Researcher: The target is a bacterial PqqD family protein, with this sequence: MFGKKSSNINYLELTPLTAKEFTYENGFVTILIPKFKNALFKSMIPKKKSPYIKIKLDELGSGVWIAIDGIKKVENIVTELSEQFGEKIHPAEERIIKYLTELYGHKFIGFKELQKA

The starting antibody Fv, numbered sequentially along each chain, is: VH: DVQLQESGPSLVKPSQTLSLTCSVTGDSVENIILSWIRKFPGNRLEYMGYVYYNGITYYNPSLKSRISITRDTSKNQYYLDLNSVTTEDTATYYCANKNLDYWGQGTLVTVSA VL: DIVLTQSPATLSVTPGNSVSLSCRASQSISNYRHWYQQKSHESPRLLIKYGKRLASGIPSRFRGRGRGTRFRLSINSVETEDFGMYFCQQSLNQLWTFGGGTKLEIK

Co-folded model of the target and the binder:
Amino acid sequence: MFGKKSSNINYLELTPLTAKEFTYENGFVTILIPKFKNALFKSMIPKKKSPYIKIKLDELGSGVWIAIDGIKKVENIVTELSEQFGEKIHPAEERIIKYLTELYGHKFIGFKELQKA
Amino acid sequence: DVQLQESGPSLVKPSQTLSLTCSVTGDSVENIILSWIRKFPGNRLEYMGYVYYNGITYYNPSLKSRISITRDTSKNQYYLDLNSVTTEDTATYYCANKNLDYWGQGTLVTVSA
Amino acid sequence: DIVLTQSPATLSVTPGNSVSLSCRASQSISNYRHWYQQKSHESPRLLIKYGKRLASGIPSRFRGRGRGTRFRLSINSVETEDFGMYFCQQSLNQLWTFGGGTKLEIK
């Protein structure tokens, strides 16, 4: 735990990349996680059951996800979402970085600058 | 800055596959999310779909049986293939980034016998 | 699909006058609405994003307003460079759709 915090990653300078399929409906993102990687196991899923585990993001998290375009740094995403959501996302920088860190930990996103290591 | 340029044939016969290339140049473009949009005679715009930097695609449901959007990262090129075209596919085809703030110049494709 | 209906189809205006272009959505789209301009022989150009935010380099005479299912693009004191096609677009769902366009032409 201590060594992880001592890495001192400046998330504002990172460029996020989404790493999962998703759907987007009525302003809400649902992340799609395959239940099975192997096609043989996929055939074992009942016909009415989805082949995906679905994780629905809240309104603000959906905004963060949609703002990820593989080019913008987190600092630009913070600016854009502050303009879009205003008071709802305050304090924007802290909340957006926390959210991105959680998505990164779950491997739902990557960062361009960290993947080269 | 990002610059986008469509290329491909201007005339395609019915039942053939329409194939277009989008060449992308500029800074930090290896991870661009690339969209295809078309404009029909009469000025109707239709969003066709996109491809993400990791190969994840989305296709307009009205096209999903006929469309393929792919990329070649070594060339910074993106491809649109539209199968089994009809005269109703005559349009100007554009590539653009995800946010639709960078557009190519467009290429007119006529589908005619 | 979310259908966007633009009106009028053609709007004639004398330069210097102000105009308002309408877009109506088949369902509420909140602020997930955008406006584009396309002049002859040019590609579409983003004007307004998220209902009222001006894109980079767009003059302040352009203004977006409205909410829910009905929204408008206003152009104060139309200049000769403003003539062309205008499209609204929604981004509420994964399938983005455009309105049929309004042609702004000189009276």

Modeller: All structures and outcomes here are computed predictions, not measurements of binding.

Researcher: What does heavy-chain I56V with light-chain N31V do?

Modeller: Heavy-chain Ile56 in CDR-H2 rests against the target's Lys20 and Glu21, while light-chain Asn31 in CDR-L1 grazes its Gln84. The pair is predicted to be very harmful, leaving no reliable pose. Valine may be too short at the first site or too nonpolar at the second, but the effects cannot be separated.

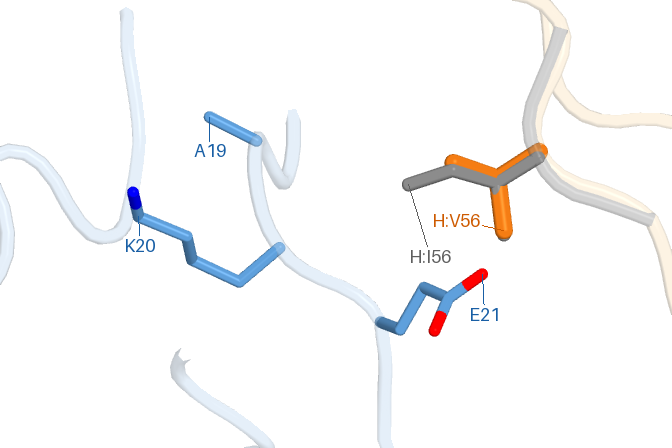
Heavy-chain I56V, overlaid on the starting pose near Ala19, Lys20 and Glu21, with the old side chain gray, the new one orange and target residues blue. The close-ups each come from a single predicted structure, whose polar contacts are dashed; only those that persist from model to model count as bonds in the text.

Researcher: And heavy-chain D101Y with light-chain R53S?

Modeller: Heavy-chain Asp101 in CDR-H3 has no lasting target contact. Light-chain Arg53 in CDR-L2 forms a salt bridge with the target's Glu83 and a hydrogen bond to its Glu80 backbone. This variant is predicted to be helpful and becomes the reference, carrying both replacements forward. Tyr101 has no lasting contact either, Ser53 only brushes Glu83, and heavy-chain Asn54 loses its backbone bond to the target's Thr18. These contacts don't explain the gain, though the salt bridge appears dispensable.

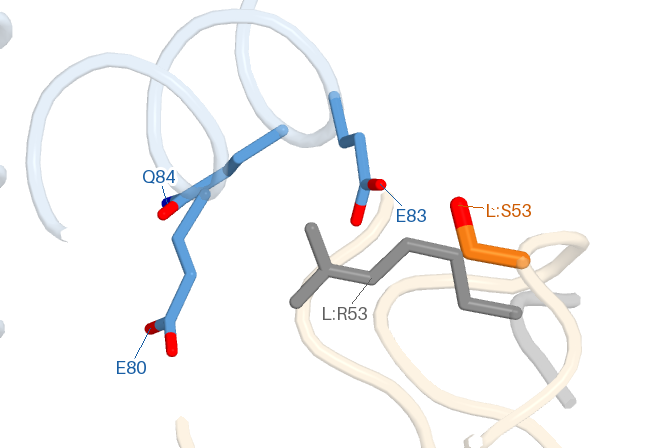
Light-chain R53S beside the target's Glu80, Glu83 and Gln84.

Researcher: What about heavy-chain Y50E with light-chain Y50D?

Modeller: The heavy-chain tyrosine, in CDR-H2, skims the target's Phe22, and the light-chain one, in CDR-L2, lies against its helical Gln84. The prediction is severely harmful, with no dependable placement. Two rings give way to negative charges, and the light-chain aspartate may be repelled by that acidic helix, although either replacement could be responsible.

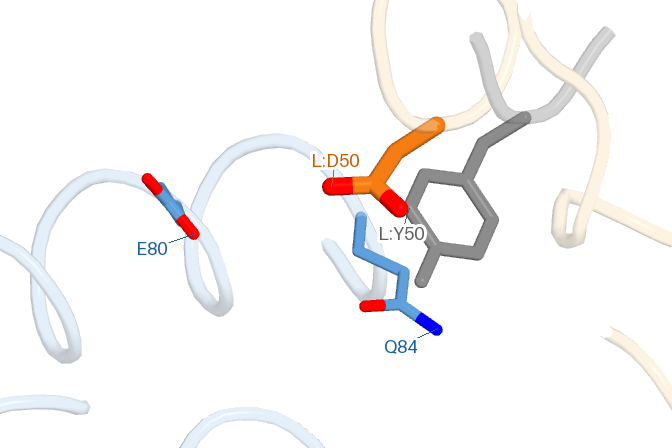
Light-chain Y50D near the target's Glu80 and Gln84.

Researcher: How does heavy-chain Y53L fare alone?

Modeller: This CDR-H2 tyrosine contacts the target's Leu17 and Gly70 and hydrogen-bonds to Thr18, including its backbone. Leucine is predicted to be very harmful, and the pose becomes uncertain. It stays hydrophobic but lacks the flat ring and hydroxyl, so greasiness alone is probably insufficient here.

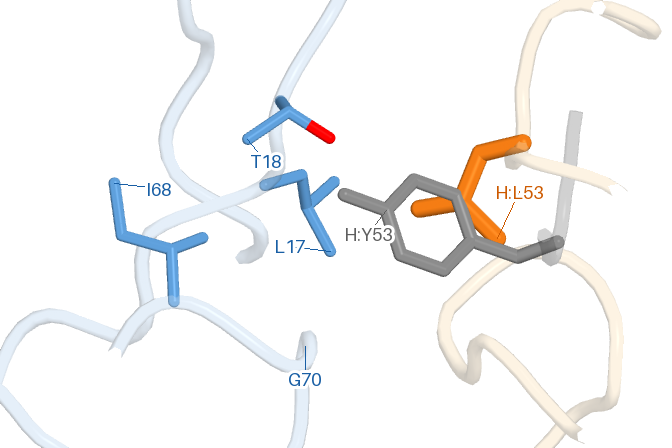
Heavy-chain Y53L among the target's Leu17, Thr18, Ile68 and Gly70.

Researcher: Next comes heavy-chain S28V with light-chain N93L.

Modeller: Heavy-chain Ser28 in CDR-H1 lightly touches the target's Ile71 and Lys112. Light-chain Asn93 in CDR-L3 leans on its Glu25 and hydrogen-bonds to its Asn26 backbone. Together they are predicted to be strongly harmful, with no convincing complex. Both new side chains are unable to hydrogen-bond, which may matter in such polar surroundings.

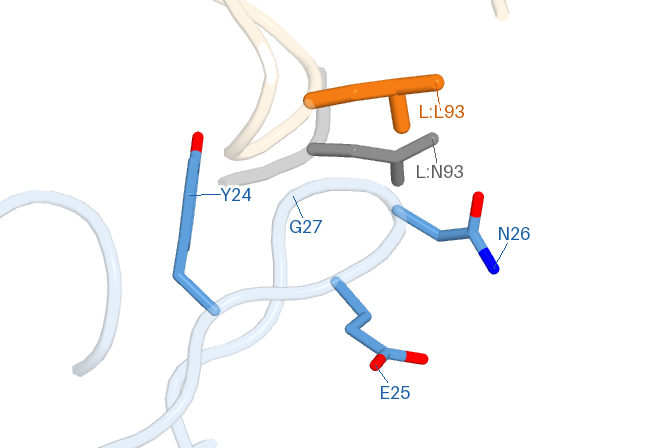
Light-chain N93L alongside the target's Tyr24, Glu25, Asn26 and Gly27.

Researcher: And the light-chain pair N93S/Q94L?

Modeller: Asn93 has the contacts just described, and Gln94 hydrogen-bonds to the backbone of the target's Phe22 and Tyr24, partly through its own backbone. This is predicted to be very harmful, and no trustworthy pose remains. Serine may not reach as far as asparagine, and leucine has no amide to offer the target's strand. Either loss could matter.

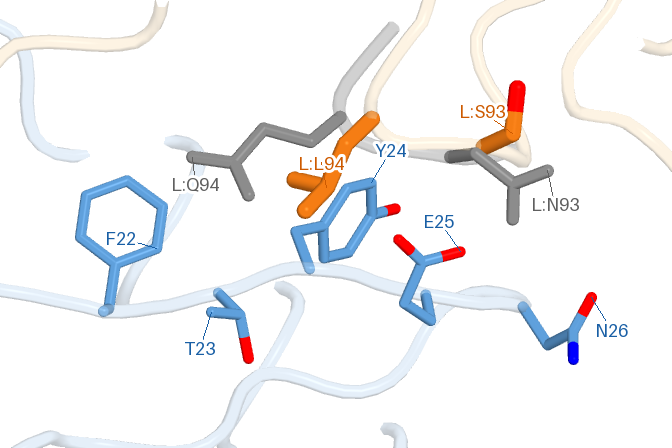
Light-chain N93S/Q94L, overlaid on the reference pose along the target's Phe22 to Asn26.

Researcher: What happens with heavy-chain I33E/Y53D?

Modeller: Ile33 in CDR-H1 sits against the target's Asp69, and Tyr53 contacts its Leu17, Thr18 and Gly70. The combination is predicted to be highly harmful, without a settled pose. Glutamate would put like charges together at Asp69, though losing the Tyr53 ring may be enough, as the leucine variant suggests.

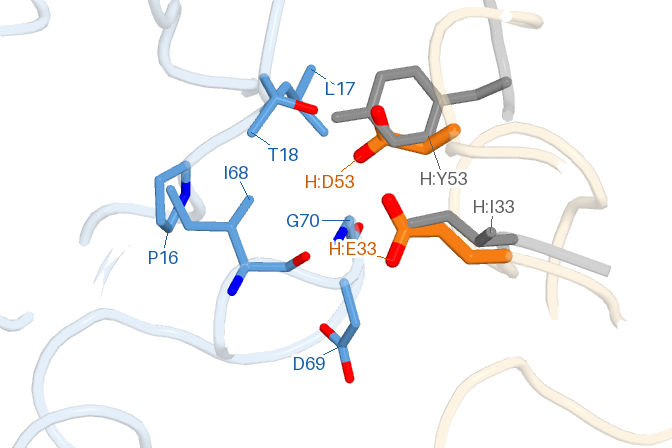
Heavy-chain I33E/Y53D, overlaid on the reference pose near the target's Leu17, Thr18, Asp69 and Gly70.

Researcher: What about light-chain L92Y?

Modeller: Leu92 in CDR-L3 pairs its backbone with the target's Asn26 and Gly27, and also nestles against Asn26. Tyrosine is predicted to do great harm, leaving the placement unresolved. Backbone bonds need precise spacing, and the larger ring may push the two loops apart.

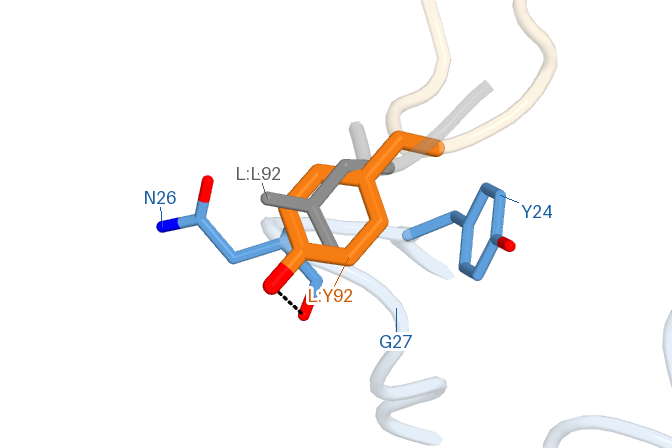
Light-chain L92Y by the target's Tyr24, Asn26 and Gly27.

Researcher: And heavy-chain N99T with light-chain L95P?

Modeller: In the reference, heavy-chain Asn99 in CDR-H3 only brushes the target's Asp69 and Lys72, and light-chain Leu95 in CDR-L3 makes no stable contact. The variant is predicted to be very harmful and yields no reliable complex. The contacts say little about why. Proline restricts the backbone and could distort the neighbouring light-chain residues that grip the target, but threonine may contribute too.

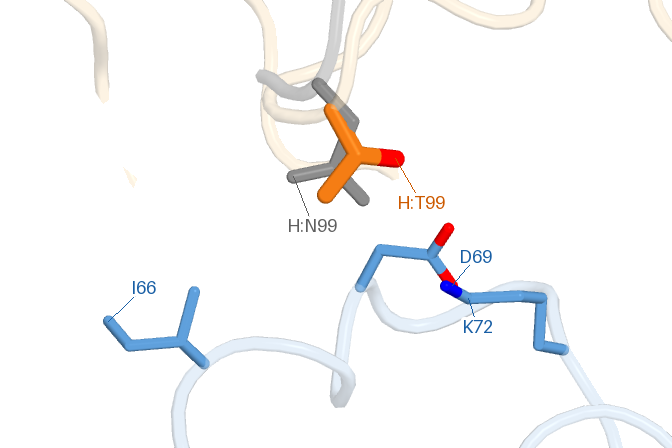
Heavy-chain N99T near the target's Ile66, Asp69 and Lys72.

Researcher: How about light-chain Y32F?

Modeller: This CDR-L1 tyrosine lies against the target's Gly27. Phenylalanine is predicted to be severely harmful, with no credible pose. Only the hydroxyl is removed, which suggests that it matters, but the reference shows no hydrogen bond from it to the target that would explain this.

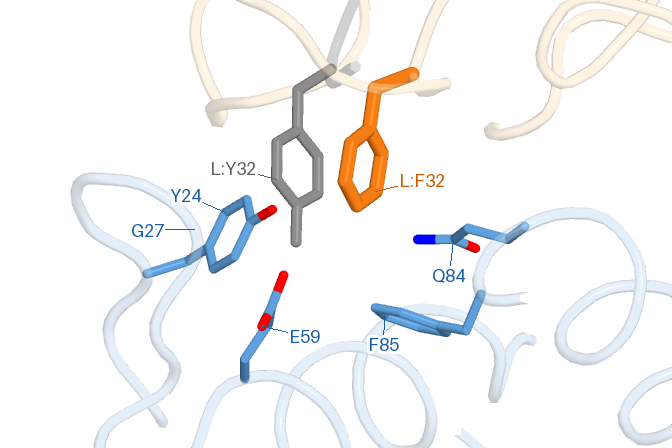
Light-chain Y32F with the target's Tyr24, Gly27, Glu59, Gln84 and Phe85.

Researcher: And its neighbour, light-chain N31Y?

Modeller: In the present reference, Asn31 hydrogen-bonds to the backbone of the target's Gln84. The replacement is predicted to be harmful, though less so than the preceding one. Tyrosine merely grazes Gln84 and the bond is gone. A compact polar side chain probably suits this spot, which also fits the earlier variant containing valine.

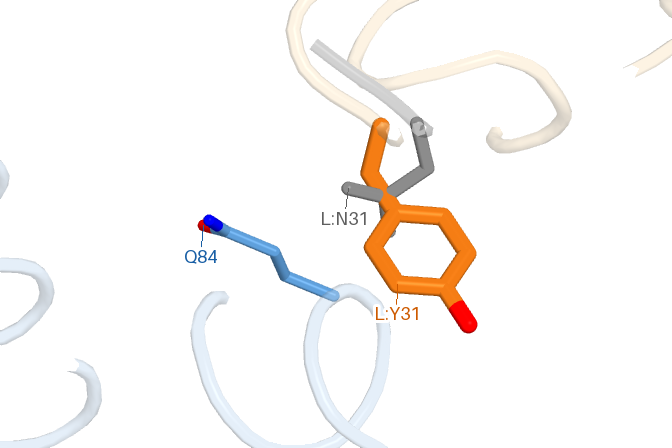
Light-chain N31Y next to the target's Gln84.

Researcher: What does heavy-chain Y50V/N54D do?

Modeller: Both CDR-H2 residues make only glancing contacts, Tyr50 with the target's Phe22 and Asn54 with its Thr18 and Ala19. The pair is predicted to be very harmful, and the pose is undetermined. Such light contacts don't account for that. The ring may support the antibody's own loops, or aspartate may be unwelcome near backbone carbonyls.

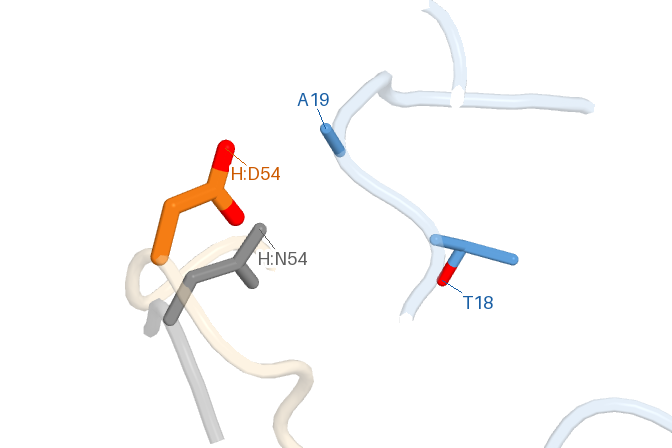
Heavy-chain N54D beside the target's Thr18 and Ala19.

Researcher: And heavy-chain Y50V with light-chain N93K?

Modeller: Heavy-chain Tyr50 skims the target's Phe22, while light-chain Asn93 contacts its Glu25 and Asn26 backbone. The prediction is strongly harmful, with no dependable pose. Lysine could in principle pair with Glu25, but may be too long to keep the backbone bond. Every variant altering either position has fared badly, though always with a second replacement that clouds the cause.

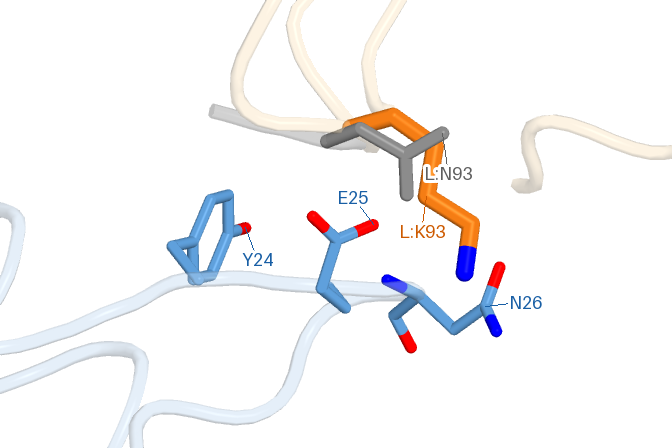
Light-chain N93K, overlaid on the reference pose near the target's Tyr24, Glu25 and Asn26.

Researcher: What about heavy-chain I56N by itself?

Modeller: Ile56 rests on the target's Lys20 and Glu21. Asparagine is predicted to be very harmful, and no firm placement emerges. Those charged residues also have nonpolar carbon stems, which isoleucine probably covers better. A need for hydrophobic bulk would fit the earlier valine variant as well.

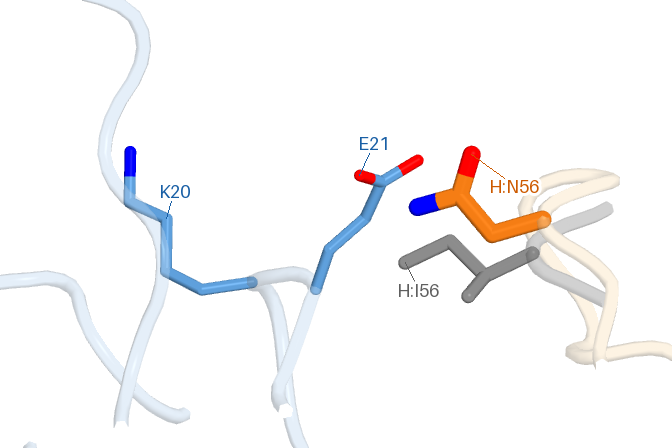
Heavy-chain I56N against the target's Lys20 and Glu21.

Researcher: How does heavy-chain N31Y do?

Modeller: This CDR-H1 asparagine contacts the target's Leu17 and Gly70. Tyrosine is predicted to be helpful and is kept in the new reference. It retains both contacts and reaches the target's Lys112, to which heavy-chain Ser28 now hydrogen-bonds. Heavy-chain Tyr53 gives up a hydrogen bond to the target's Thr18, but the broader surface covered by the new ring probably outweighs that.

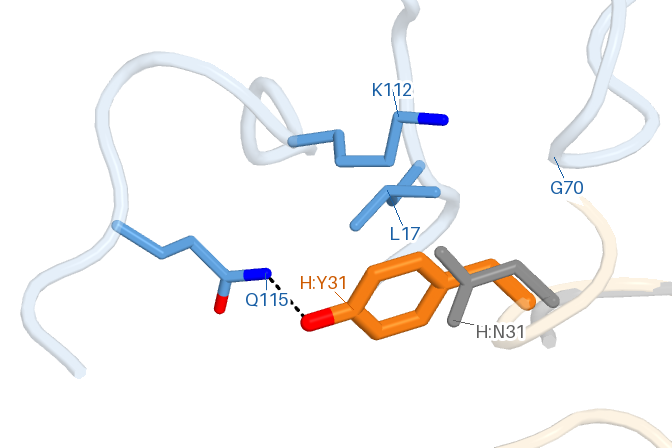
Heavy-chain N31Y among the target's Leu17, Gly70, Lys112 and Gln115.

Researcher: And heavy-chain Y31E/K98L?

Modeller: Tyr31 spans the target's Leu17, Gly70 and Lys112, and Lys98 in CDR-H3 hydrogen-bonds to its Ile66 backbone. This variant is predicted to be highly harmful, with no reliable pose. Glutamate might attract Lys112 but gives up the ring's packing, and leucine has no amine to donate a bond. Their separate costs are unknown.

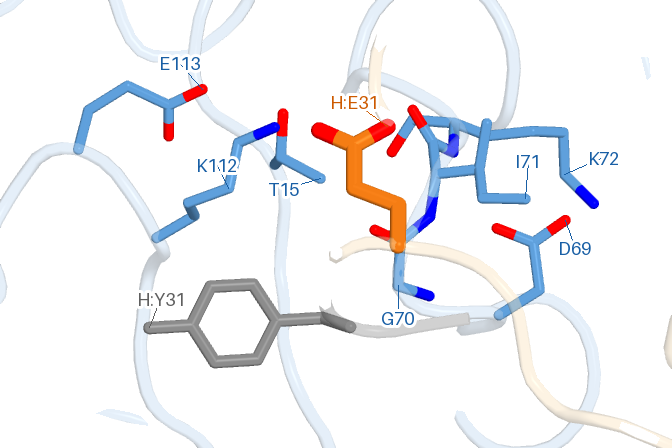
Heavy-chain Y31E, overlaid on the reference pose near the target's Asp69, Gly70, Ile71 and Lys112.

Researcher: What about heavy-chain N97H with light-chain W96F?

Modeller: Heavy-chain Asn97 in CDR-H3 just reaches the target's Asp69, and light-chain Trp96 in CDR-L3 has no persistent target contact. The pair is predicted to be helpful and becomes the reference. His97 both presses against Asp69 and hydrogen-bonds to it, while Phe96 stays off the target. Histidine's longer reach is a plausible reason, but an indirect effect of phenylalanine cannot be excluded.

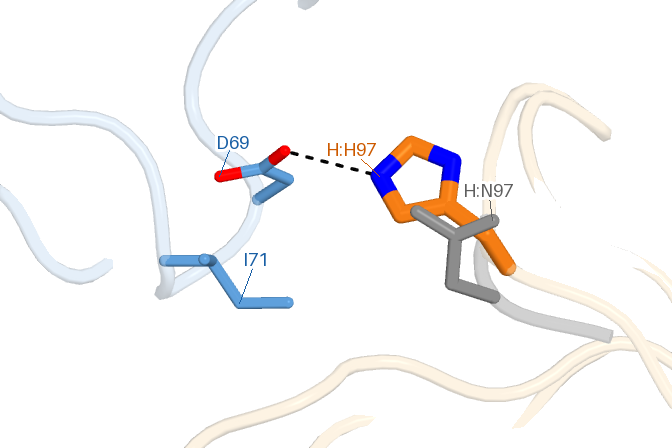
Heavy-chain N97H near the target's Asp69 and Ile71.

Researcher: Which design is best overall?

Modeller: That last reference, with heavy-chain N31Y/N97H/D101Y and light-chain R53S/W96F. It is predicted to be far better than the start, with a confidently modelled interface. Its sequence is: VH: DVQLQESGPSLVKPSQTLSLTCSVTGDSVEYIILSWIRKFPGNRLEYMGYVYYNGITYYNPSLKSRISITRDTSKNQYYLDLNSVTTEDTATYYCAHKNLYYWGQGTLVTVSA VL: DIVLTQSPATLSVTPGNSVSLSCRASQSISNYRHWYQQKSHESPRLLIKYGKSLASGIPSRFRGRGRGTRFRLSINSVETEDFGMYFCQQSLNQLFTFGGGTKLEIK

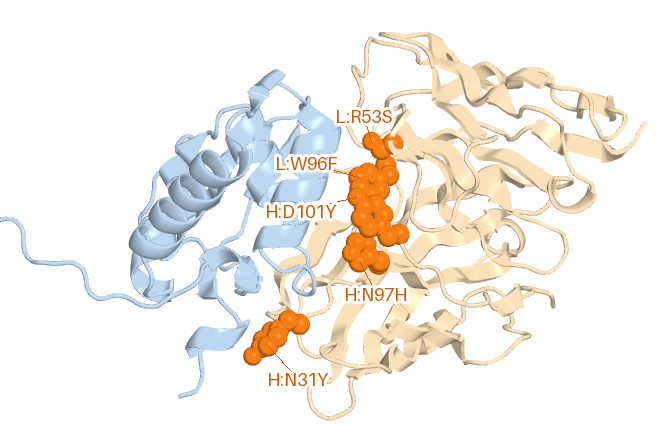
The final complex, with the target pale blue, the binder pale orange and side chains that differ from the start as orange spheres.

Researcher: So what does this target want from a binder?

Modeller: On the heavy chain, the predictions favor tyrosines at 31 and 53 against the target's Leu17, and isoleucine at 56 over its Lys20 and Glu21. They also favor hydrogen-bond donors for the target's Ile66 to Asp69 stretch, supplied by heavy-chain His97 and Lys98. In the final model, heavy-chain Ser28 and Glu30 engage the target's Lys112, and heavy-chain Tyr101 now packs against and hydrogen-bonds to its Glu80.

On the light chain, they favor keeping Leu92, Asn93 and Gln94, which bond to the target's backbone between Tyr24 and Gly27, along with Tyr32 against its Gly27. At the target's Gln84, light-chain Asn31 provides a backbone bond and Tyr50 provides packing, while a small serine suffices at light-chain 53.

The predictions argue against rings at light-chain 31 and 92, removing the light-chain Tyr32 hydroxyl, and replacing heavy-chain Tyr53 or Ile56 with smaller side chains. Less certainly, since the evidence comes from paired replacements, they disfavor new acidic residues at the interface, proline at light-chain 95, and changing heavy-chain Tyr50.